# Antibody variants against Rickettsia prowazekii single-stranded DNA-binding protein

The target was the SSB domain of the single-stranded DNA-binding protein from Rickettsia prowazekii. Its site combined two strand segments, neighbouring loops and a helix carrying both acidic and basic side chains.

Target sequence: LNKVILIGNVGRDPEIRTTGEGKKIINLSLATTETWKDRITSERKERTEWHRVVIFSEGLVSIVERYVTKGSKLYIEGSLQTRKWNDNSGQEKYTTEVVLQNFNSQL

Starting antibody Fv: VH: QVQLQESGPGLVKPSQTLSLTCSFSGFSLSGGKDRLGWIRQPSGKGLEWLAYIDYDGITYYNPSLKSRLTISKDTSKNQVSLKITSVTAADTAVYFCARYRNFYVAYWGQGTLVTVSS VL: DIQMTQSTSSLSASVGDRVTITCRASQRISDYLAWYQQKPGKAVKLLIYYADDLQSGVPSRFSGSGSGTDYTLTISSLQQEDFATYFCQQEKQNPLTFGQGTKLEIK

Here is the predicted structure of the unmutated complex.
Amino acid sequence: LNKVILIGNVGRDPEIRTTGEGKKIINLSLATTETWKDRITSERKERTEWHRVVIFSEGLVSIVERYVTKGSKLYIEGSLQTRKWNDNSGQEKYTTEVVLQNFNSQL
Amino acid sequence: QVQLQESGPGLVKPSQTLSLTCSFSGFSLSGGKDRLGWIRQPSGKGLEWLAYIDYDGITYYNPSLKSRLTISKDTSKNQVSLKITSVTAADTAVYFCARYRNFYVAYWGQGTLVTVSS
Amino acid sequence: DIQMTQSTSSLSASVGDRVTITCRASQRISDYLAWYQQKPGKAVKLLIYYADDLQSGVPSRFSGSGSGTDYTLTISSLQQEDFATYFCQQEKQNPLTFGQGTKLEIK
Repeated sequence: LNKVILIGNVGRDPEIRTTGEGKKIINLSLATTETWKDRITSERKERTEWHRVVIFSEGLVSIVERYVTKGSKLYIEGSLQTRKWNDNSGQEKYTTEVVLQNFNSQL
Repeated sequence: QVQLQESGPGLVKPSQTLSLTCSFSGFSLSGGKDRLGWIRQPSGKGLEWLAYIDYDGITYYNPSLKSRLTISKDTSKNQVSLKITSVTAADTAVYFCARYRNFYVAYWGQGTLVTVSS
Repeated sequence: DIQMTQSTSSLSASVGDRVTITCRASQRISDYLAWYQQKPGKAVKLLIYYADDLQSGVPSRFSGSGSGTDYTLTISSLQQEDFATYFCQQEKQNPLTFGQGTKLEIK
């Protein structure tokens, strides 16, 4: 089983690219924020995690392109994929992304 | 207020290179969905997409003219430029600077006429 | 390439008339369609995007509709200032392409 469920806010307007075959691909950043009270200090603590979400499905792309902007609150379901790439100095790098399978907007 | 202003030579001789510049104001070039590009309209004819450049600098060209086109941007000067090499009379047109939202043109410049003539 | 066809090159109407302008794509475009208004001596103006979304500042008498390959721009009550040429554009894939235009003339 490879399943990810996130509820969070879009950090900036989604980036849309066109492949050479004319297919659109969307990249977006989704922020999830956890808050709690520190047991020792009683201070409110906060942790934000940023998730790379990628969208390949034409049906999902068209909806996200049209309706999703910076600040949109999303419920998403997807799967993890890790891709390899080389940076400008030739070093191998790995990026883990959530491949979108479903979403729902609360905005 | 968003403004786009084209600047071009007016008249270009055949076989020469046509150079166009568009200056912007009223918006940031750092947006993730914004594209900047060029569209032309020959007299009494329809609109033809030429090229756009993405936020991250990736360029896309109309395949029918790709070997002759170069688009570039200079964010420090708020400018996007287009060059067309080896021009002929068929390149006579009004040239529009375009700011896209996604893949539709949210703002057009007023256009600048370029005539290719001996 | 996706070809966009506006079958009517010129259309005459009177102030107050309901006017429709049609646009056909050579293949399905998933509501990726924009409408533009061009008047002599003025910058081209976006009216409609994603087939039926009205651009901010455009009068509500303008509306878009359609799906698949067939799309329409409607002006519900024609005004004197609506005398112009109207172009459709597909937003789906490169090369981005336009209809040849429909000139709206007031009787």

Numbering is sequential along each chain and follows no antibody scheme. All structures and outcomes were computed, not measured, and real binding may differ.

At the start, the heavy chain mainly faced target D13 to T18, while the light chain met target K24 and the helix from E58 to R66. Each step was built on the best design so far, the incumbent, and compared with it.

## Step 1: light-chain Y50E

Following light-chain Y50E, the complex was predicted to be far less stable. This CDR-L2 tyrosine had hydrogen-bonded to target E65 and rested against E65 and R66. The variant could not be placed reliably, perhaps because glutamate removed the ring and brought a negative charge near E65.

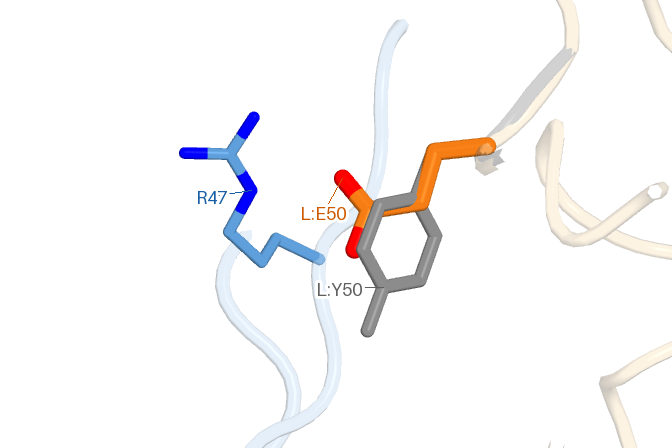
Light-chain Y50E with target R47, the incumbent overlaid on the variant's pose, showing the old side chain in gray, the new in orange and the target in blue. Only one of the repeated predictions is pictured each time, with dashes for its possible hydrogen bonds; some don't hold up in repeat predictions, and the text doesn't count them.

## Step 2: heavy-chain L29F and K33F

With heavy-chain L29F and K33F, the binder was expected to bind far less tightly. In CDR-H1, L29 had made no lasting target contact, whereas K33 had lain against target D13 and P14 and hydrogen-bonded to the V68 backbone. Phenylalanine's side chain cannot make that bond, but no dependable pose emerged, and this step could not separate the swaps.

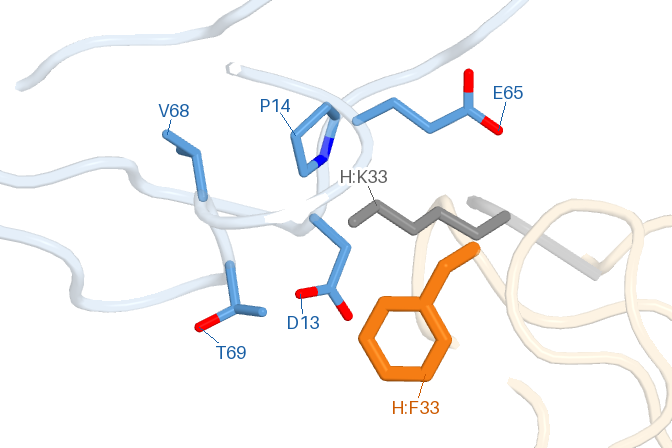
Heavy-chain K33F with target D13, P14, E65, V68 and T69.

## Step 3: heavy-chain K33N

Taken alone, heavy-chain K33N was predicted to bind about as tightly as the incumbent, which stayed. Asparagine traded lysine's contacts for hydrogen bonds to the backbone of target P14 and I16. Heavy-chain N102 lost its packing against target E65, and heavy-chain D56 approached the like-charged target E15. Positive charge thus seemed dispensable at position 33.

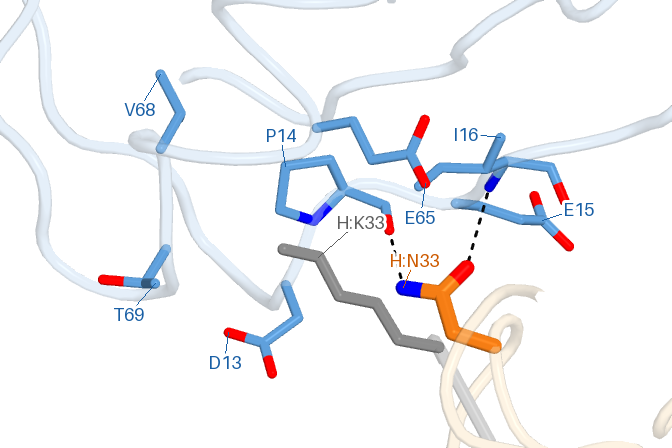
Heavy-chain K33N with target D13 to I16, E65, V68 and T69.

## Step 4: light-chain D53V

Following light-chain D53V, the modelled complex was about equally stable, and the swap was not kept. A CDR-L2 salt bridge to target R66 became a glancing contact, while heavy-chain Y55 gained a hydrogen bond to target E15. Light-chain D52 also paired with R66, which may have cushioned the loss.

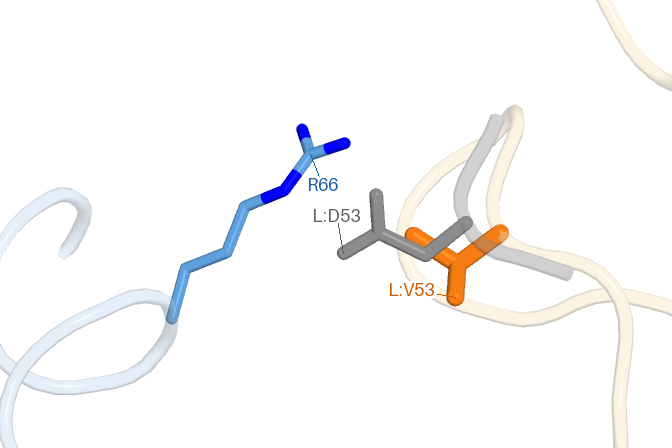
Light-chain D53V with target R66.

## Step 5: heavy-chain K33F

With heavy-chain K33F by itself, the binder was expected to bind far less tightly. No convincing pose replaced the one in which lysine met target D13, P14 and V68. This swap therefore sufficed for a large loss without L29F, possibly because a rigid, nonpolar ring suited the polar target backbone poorly.

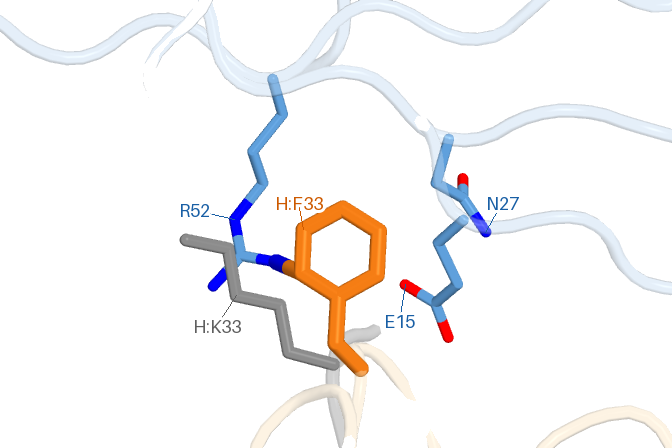
Heavy-chain K33F with target E15, N27 and R52, the incumbent overlaid on the variant's pose.

## Step 6: heavy-chain R35Y and D56E

Taken together, heavy-chain R35Y and D56E were predicted to weaken binding greatly. R35 in CDR-H1 had hydrogen-bonded to the backbone of target I16, and D56 in CDR-H2 had formed a salt bridge with target R17. Altered shape and reach may have disrupted either contact, but the pose was too uncertain to tell.

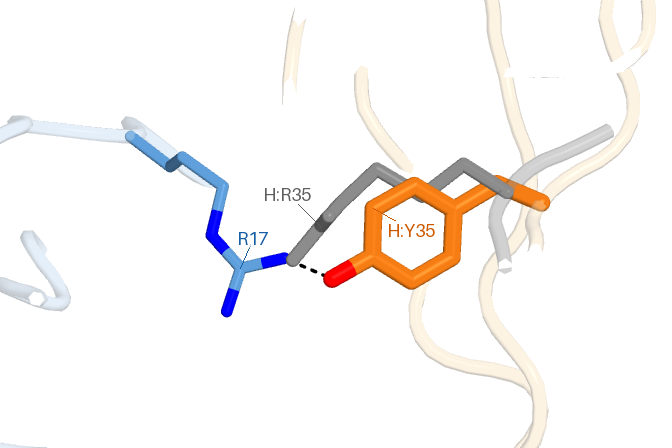
Heavy-chain R35Y with target R17, the incumbent overlaid on the variant's pose.

## Step 7: light-chain D53W

Following light-chain D53W, the complex was computed to be far less stable, with no well-defined arrangement. Valine had given up the same salt bridge to target R66 without evident cost, so tryptophan's bulk was the likelier cause.

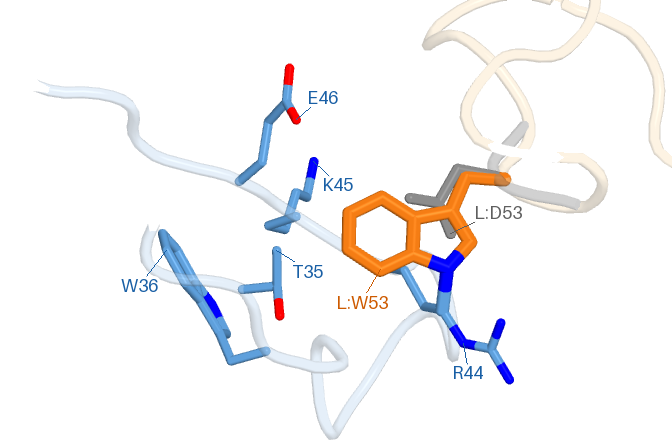
Light-chain D53W with target T35, W36 and R44 to E46, the incumbent overlaid on the variant's pose.

## Step 8: heavy-chain D56S and light-chain Q93N

With heavy-chain D56S and light-chain Q93N, much weaker binding was expected. Serine removed a charge that had paired with target R17, whereas Q93 in CDR-L3 had only brushed target G22. The binder's position was unresolved, and neither swap's share could be isolated.

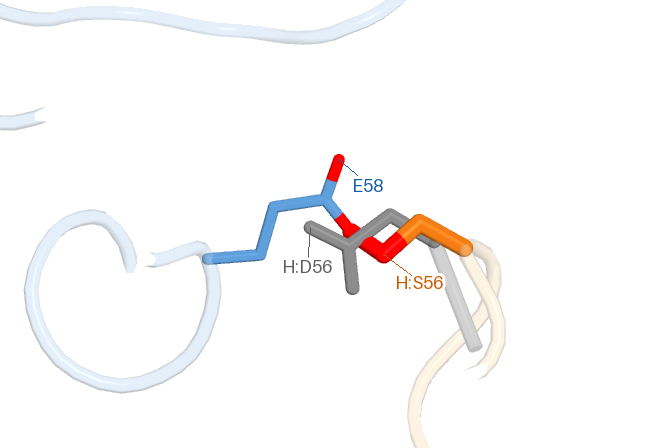
Heavy-chain D56S with target E58, the incumbent overlaid on the variant's pose.

## Step 9: heavy-chain F103Y

Taken alone, heavy-chain F103Y probably bound less tightly than the incumbent, as modelled. The CDR-H3 ring still lay against target I16 and K24 and added a hydrogen bond to T18. Heavy-chain K33 gained contacts along target D13 to E15, while heavy-chain N102 lost its packing against target E65. These changes did not readily explain a decline.

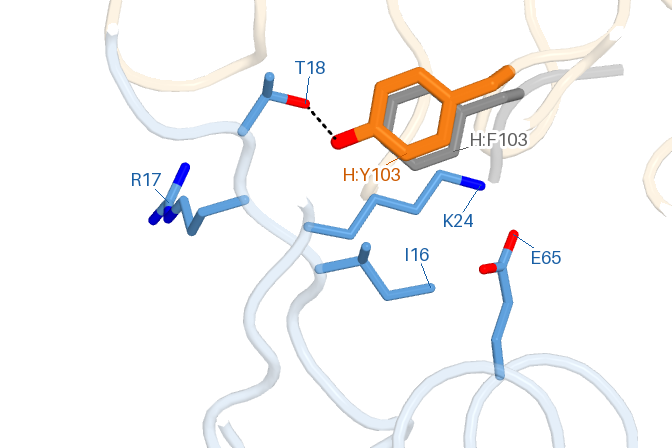
Heavy-chain F103Y with target I16, R17, T18, K24 and E65.

## Step 10: heavy-chain K33Y

Following heavy-chain K33Y, the predicted complex was far less stable. As with phenylalanine, no trustworthy pose remained. Adding a hydroxyl apparently did not let a ring stand in for lysine beside target P14 and V68.

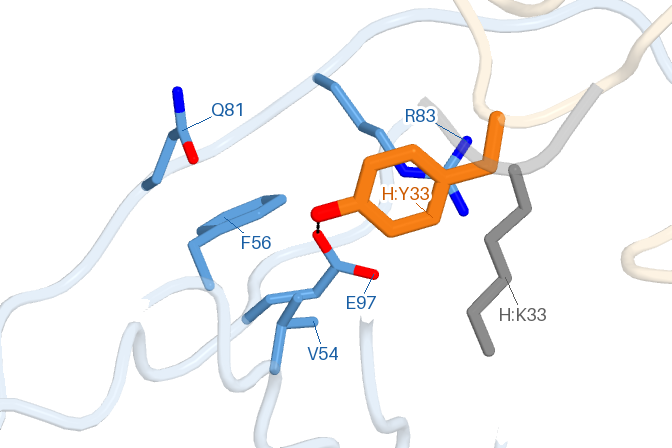
Heavy-chain K33Y with target V54, F56, Q81, R83 and E97, the incumbent overlaid on the variant's pose.

## Step 11: heavy-chain K33R

With heavy-chain K33R, the binder was expected to bind far less tightly, and its placement was again uncertain. Arginine preserved both charge and hydrogen-bond donors. Since asparagine was tolerated and both rings were not, the space between target P14 and V68 seemed to exclude large end groups.

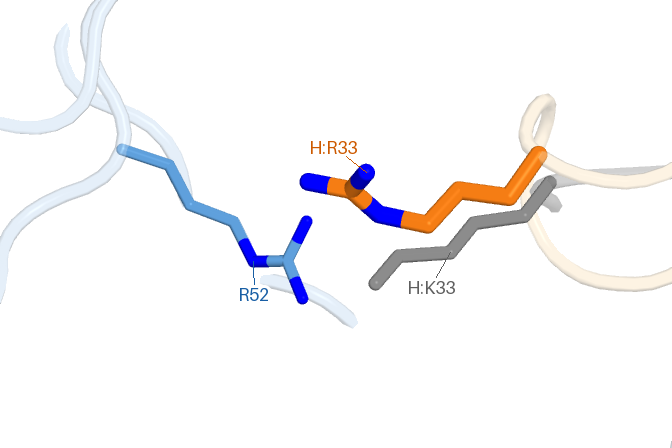
Heavy-chain K33R with target R52, the incumbent overlaid on the variant's pose.

## Step 12: heavy-chain G31S

Taken alone, heavy-chain G31S was predicted to bind more tightly, and it became the incumbent. Glycine had made no persistent target contact, whereas serine hydrogen-bonded to target D13, plausibly anchoring CDR-H1 through a small hydroxyl suited to a carboxylate. Heavy-chain Y55 also gained a hydrogen bond to target E15, and heavy-chain F103 settled against target E65.

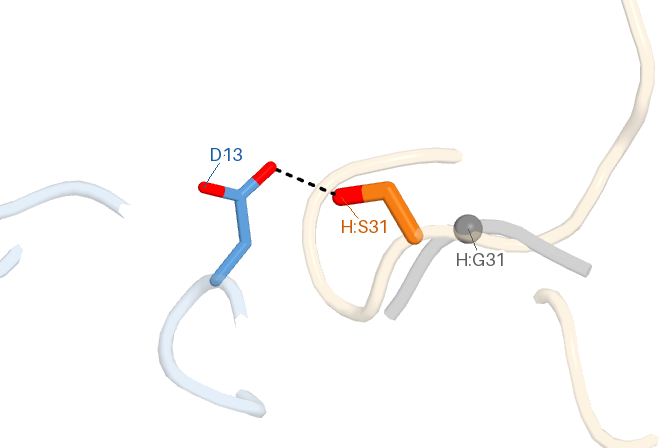
Heavy-chain G31S with target D13.

## Step 13: light-chain Y32T

Following light-chain Y32T, the modelled complex was far less stable. This CDR-L1 tyrosine had covered target S62 and E65 and hydrogen-bonded to E65. Threonine kept a hydroxyl but was probably too short to reach the helix, though no reliable pose was available to confirm that.

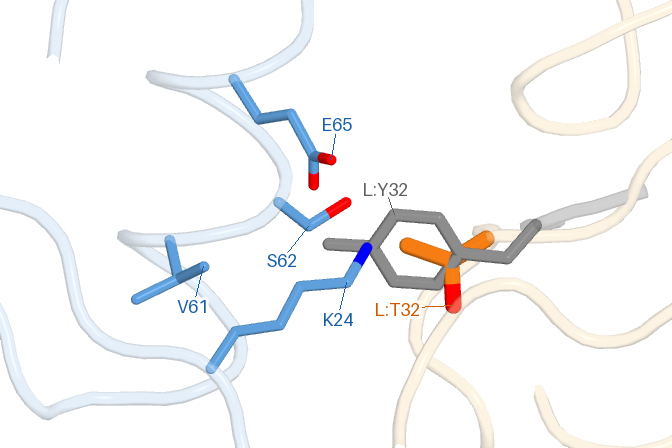
Light-chain Y32T with target K24, V61, S62 and E65.

## Step 14: heavy-chain I58L and light-chain K92Y

With heavy-chain I58L and light-chain K92Y, the binder was expected to bind less tightly. Leucine lost isoleucine's packing against target R17, and heavy-chain D54 and D56 lost their salt bridges to it. Heavy-chain N102 also released the backbone of target E65.

Tyrosine replaced lysine's salt bridge to target E58 with packing and a hydrogen bond, while light-chain S30 and Q93 gained hydrogen bonds to target E58 and K23, respectively. The lost charge pairs may have outweighed these gains, although either swap could have been responsible.

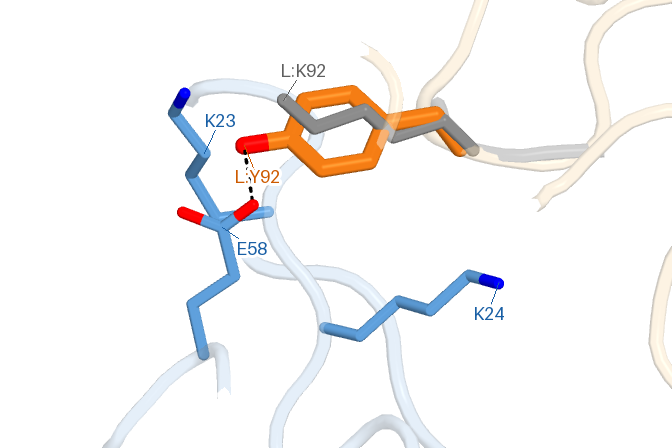
Light-chain K92Y with target K23, K24 and E58.

## Step 15: heavy-chain D56Q and light-chain D53Q

Taken together, heavy-chain D56Q and light-chain D53Q were predicted to bind far less tightly than the incumbent. Neutral amides replaced acids that had paired with target R17 and R66, respectively, and no clear pose resulted. The tolerance of light-chain D53V cast suspicion on the heavy-chain swap without proving it responsible.

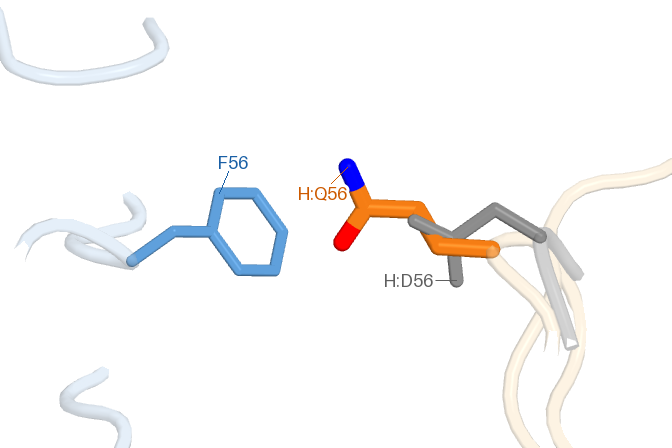
Heavy-chain D56Q with target F56, the incumbent overlaid on the variant's pose.

## Step 16: light-chain E91H and N94A

Following light-chain E91H and N94A, the complex was predicted to be more stable, and both CDR-L3 swaps were carried forward. Position 91 kept its backbone hydrogen bond to target K24. Position 94 left target T18 to nestle against G22 with a backbone-to-backbone hydrogen bond, while heavy-chain F103 lost its packing against target E65. The smaller alanine may have allowed a closer approach, but the gain belonged to the pair.

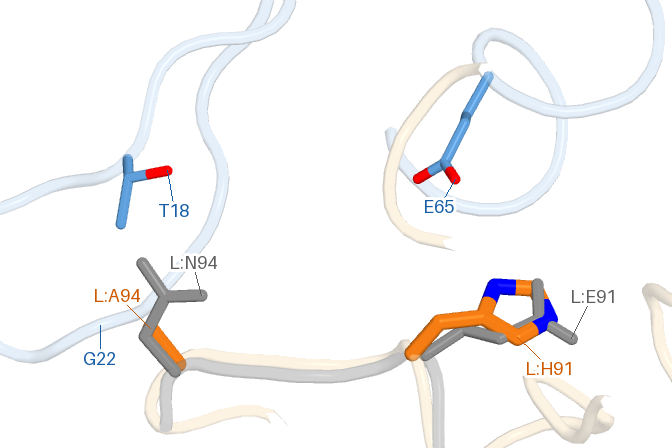
Light-chain N94A and E91H with target T18, G22 and E65.

## Step 17: heavy-chain I58E and light-chain Q93S

With heavy-chain I58E and light-chain Q93S, the binder was expected to bind about as tightly, so the incumbent stood. Glutamate only grazed target R17, where isoleucine had packed, and serine exchanged glutamine's packing against target K23 for a faint touch on G22. Other packing against target E15 and G22 also went. In possible compensation, light-chain Y32 bonded to the target S62 backbone, light-chain K92 leaned on target E58, and heavy-chain D56 no longer crowded the like-charged target E15.

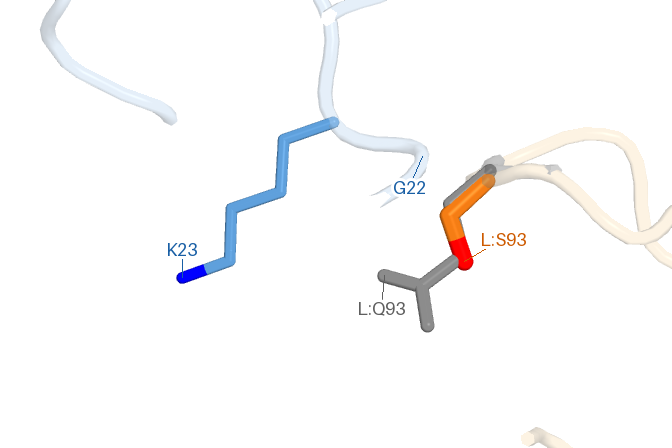
Light-chain Q93S with target G22 and K23.

## Step 18: light-chain D53E

Taken alone, light-chain D53E was predicted to bind about as tightly as the incumbent and was not adopted. The longer acid preserved the salt bridge to target R66. Light-chain Y50 and Q93 lost packing against target E65 and K23, respectively, at no apparent cost.

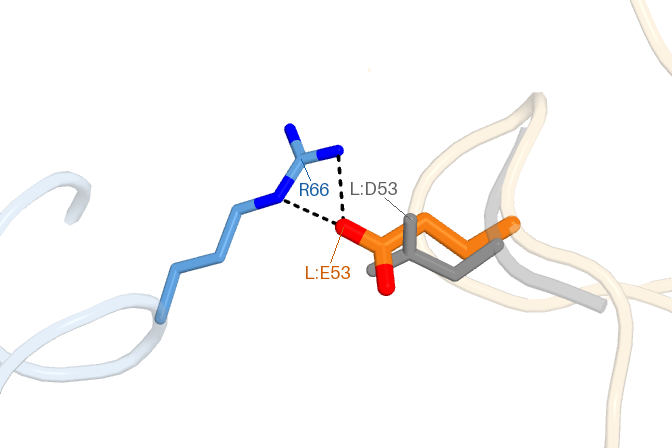
Light-chain D53E with target R66.

## Step 19: light-chain L96W

Following light-chain L96W, the computed complex was more stable, and the swap was kept. Leucine had made no consistent target contact, but tryptophan reached from CDR-L3 to target T18 and K24, probably filling unused space. Heavy-chain F103 also closed on T18, while heavy-chain Y52 lost its hydrogen bond and Y60 its packing there. Light-chain Q93 came away from target K23.

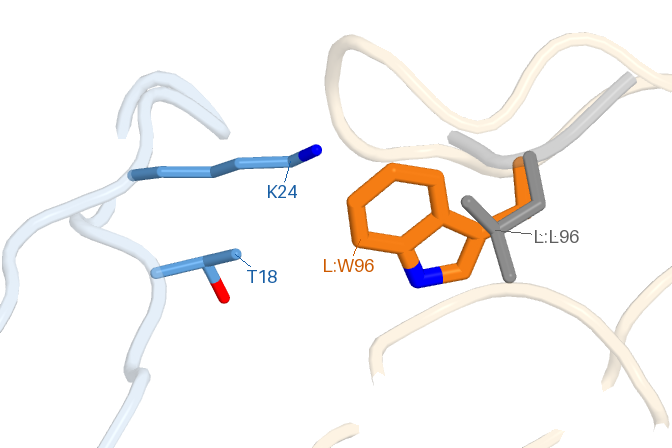
Light-chain L96W with target T18 and K24.

## The design with heavy-chain G31S and light-chain E91H, N94A and L96W

The best design carried these four swaps. Its interface was confidently modelled, and it was predicted to bind far more tightly than the start.

Final sequence: VH: QVQLQESGPGLVKPSQTLSLTCSFSGFSLSSGKDRLGWIRQPSGKGLEWLAYIDYDGITYYNPSLKSRLTISKDTSKNQVSLKITSVTAADTAVYFCARYRNFYVAYWGQGTLVTVSS VL: DIQMTQSTSSLSASVGDRVTITCRASQRISDYLAWYQQKPGKAVKLLIYYADDLQSGVPSRFSGSGSGTDYTLTISSLQQEDFATYFCQQHKQAPWTFGQGTKLEIK

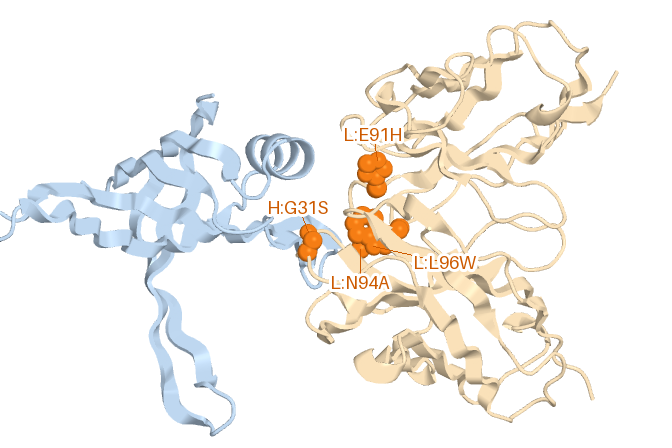
The whole final complex, with the target pale blue, the binder pale orange and side chains that differ from the start as orange spheres.

## What the target wanted from a binder

Along target D13 to R17, the predictions favored polar heavy-chain partners: a small hydroxyl at 31, and lysine or asparagine at 33 to bond with the target backbone. Heavy-chain R35 held the target I16 backbone, and heavy-chain D54 and D56 paired with target R17. Every variant altering R35 or D56 fared far worse, though neither was changed alone.

Around target T18 and K24, they favored aromatic packing from light-chain W96 and heavy-chain F103, the latter probably best without a hydroxyl. Light-chain H91 and A94 were favored as a pair, with both hydrogen-bonding through their backbones.

On the helix, they favored tyrosines at light-chain 32 and 50 against target E65, flanked by salt bridges from light-chain K92 to target E58 and light-chain D52 to target R66. Light-chain 53 accepted aspartate, glutamate or valine.

The clearest predicted liabilities to avoid were an aromatic ring or arginine at heavy-chain 33, tryptophan at light-chain 53, and threonine at light-chain 32 or glutamate at light-chain 50 in place of the helix-facing tyrosines.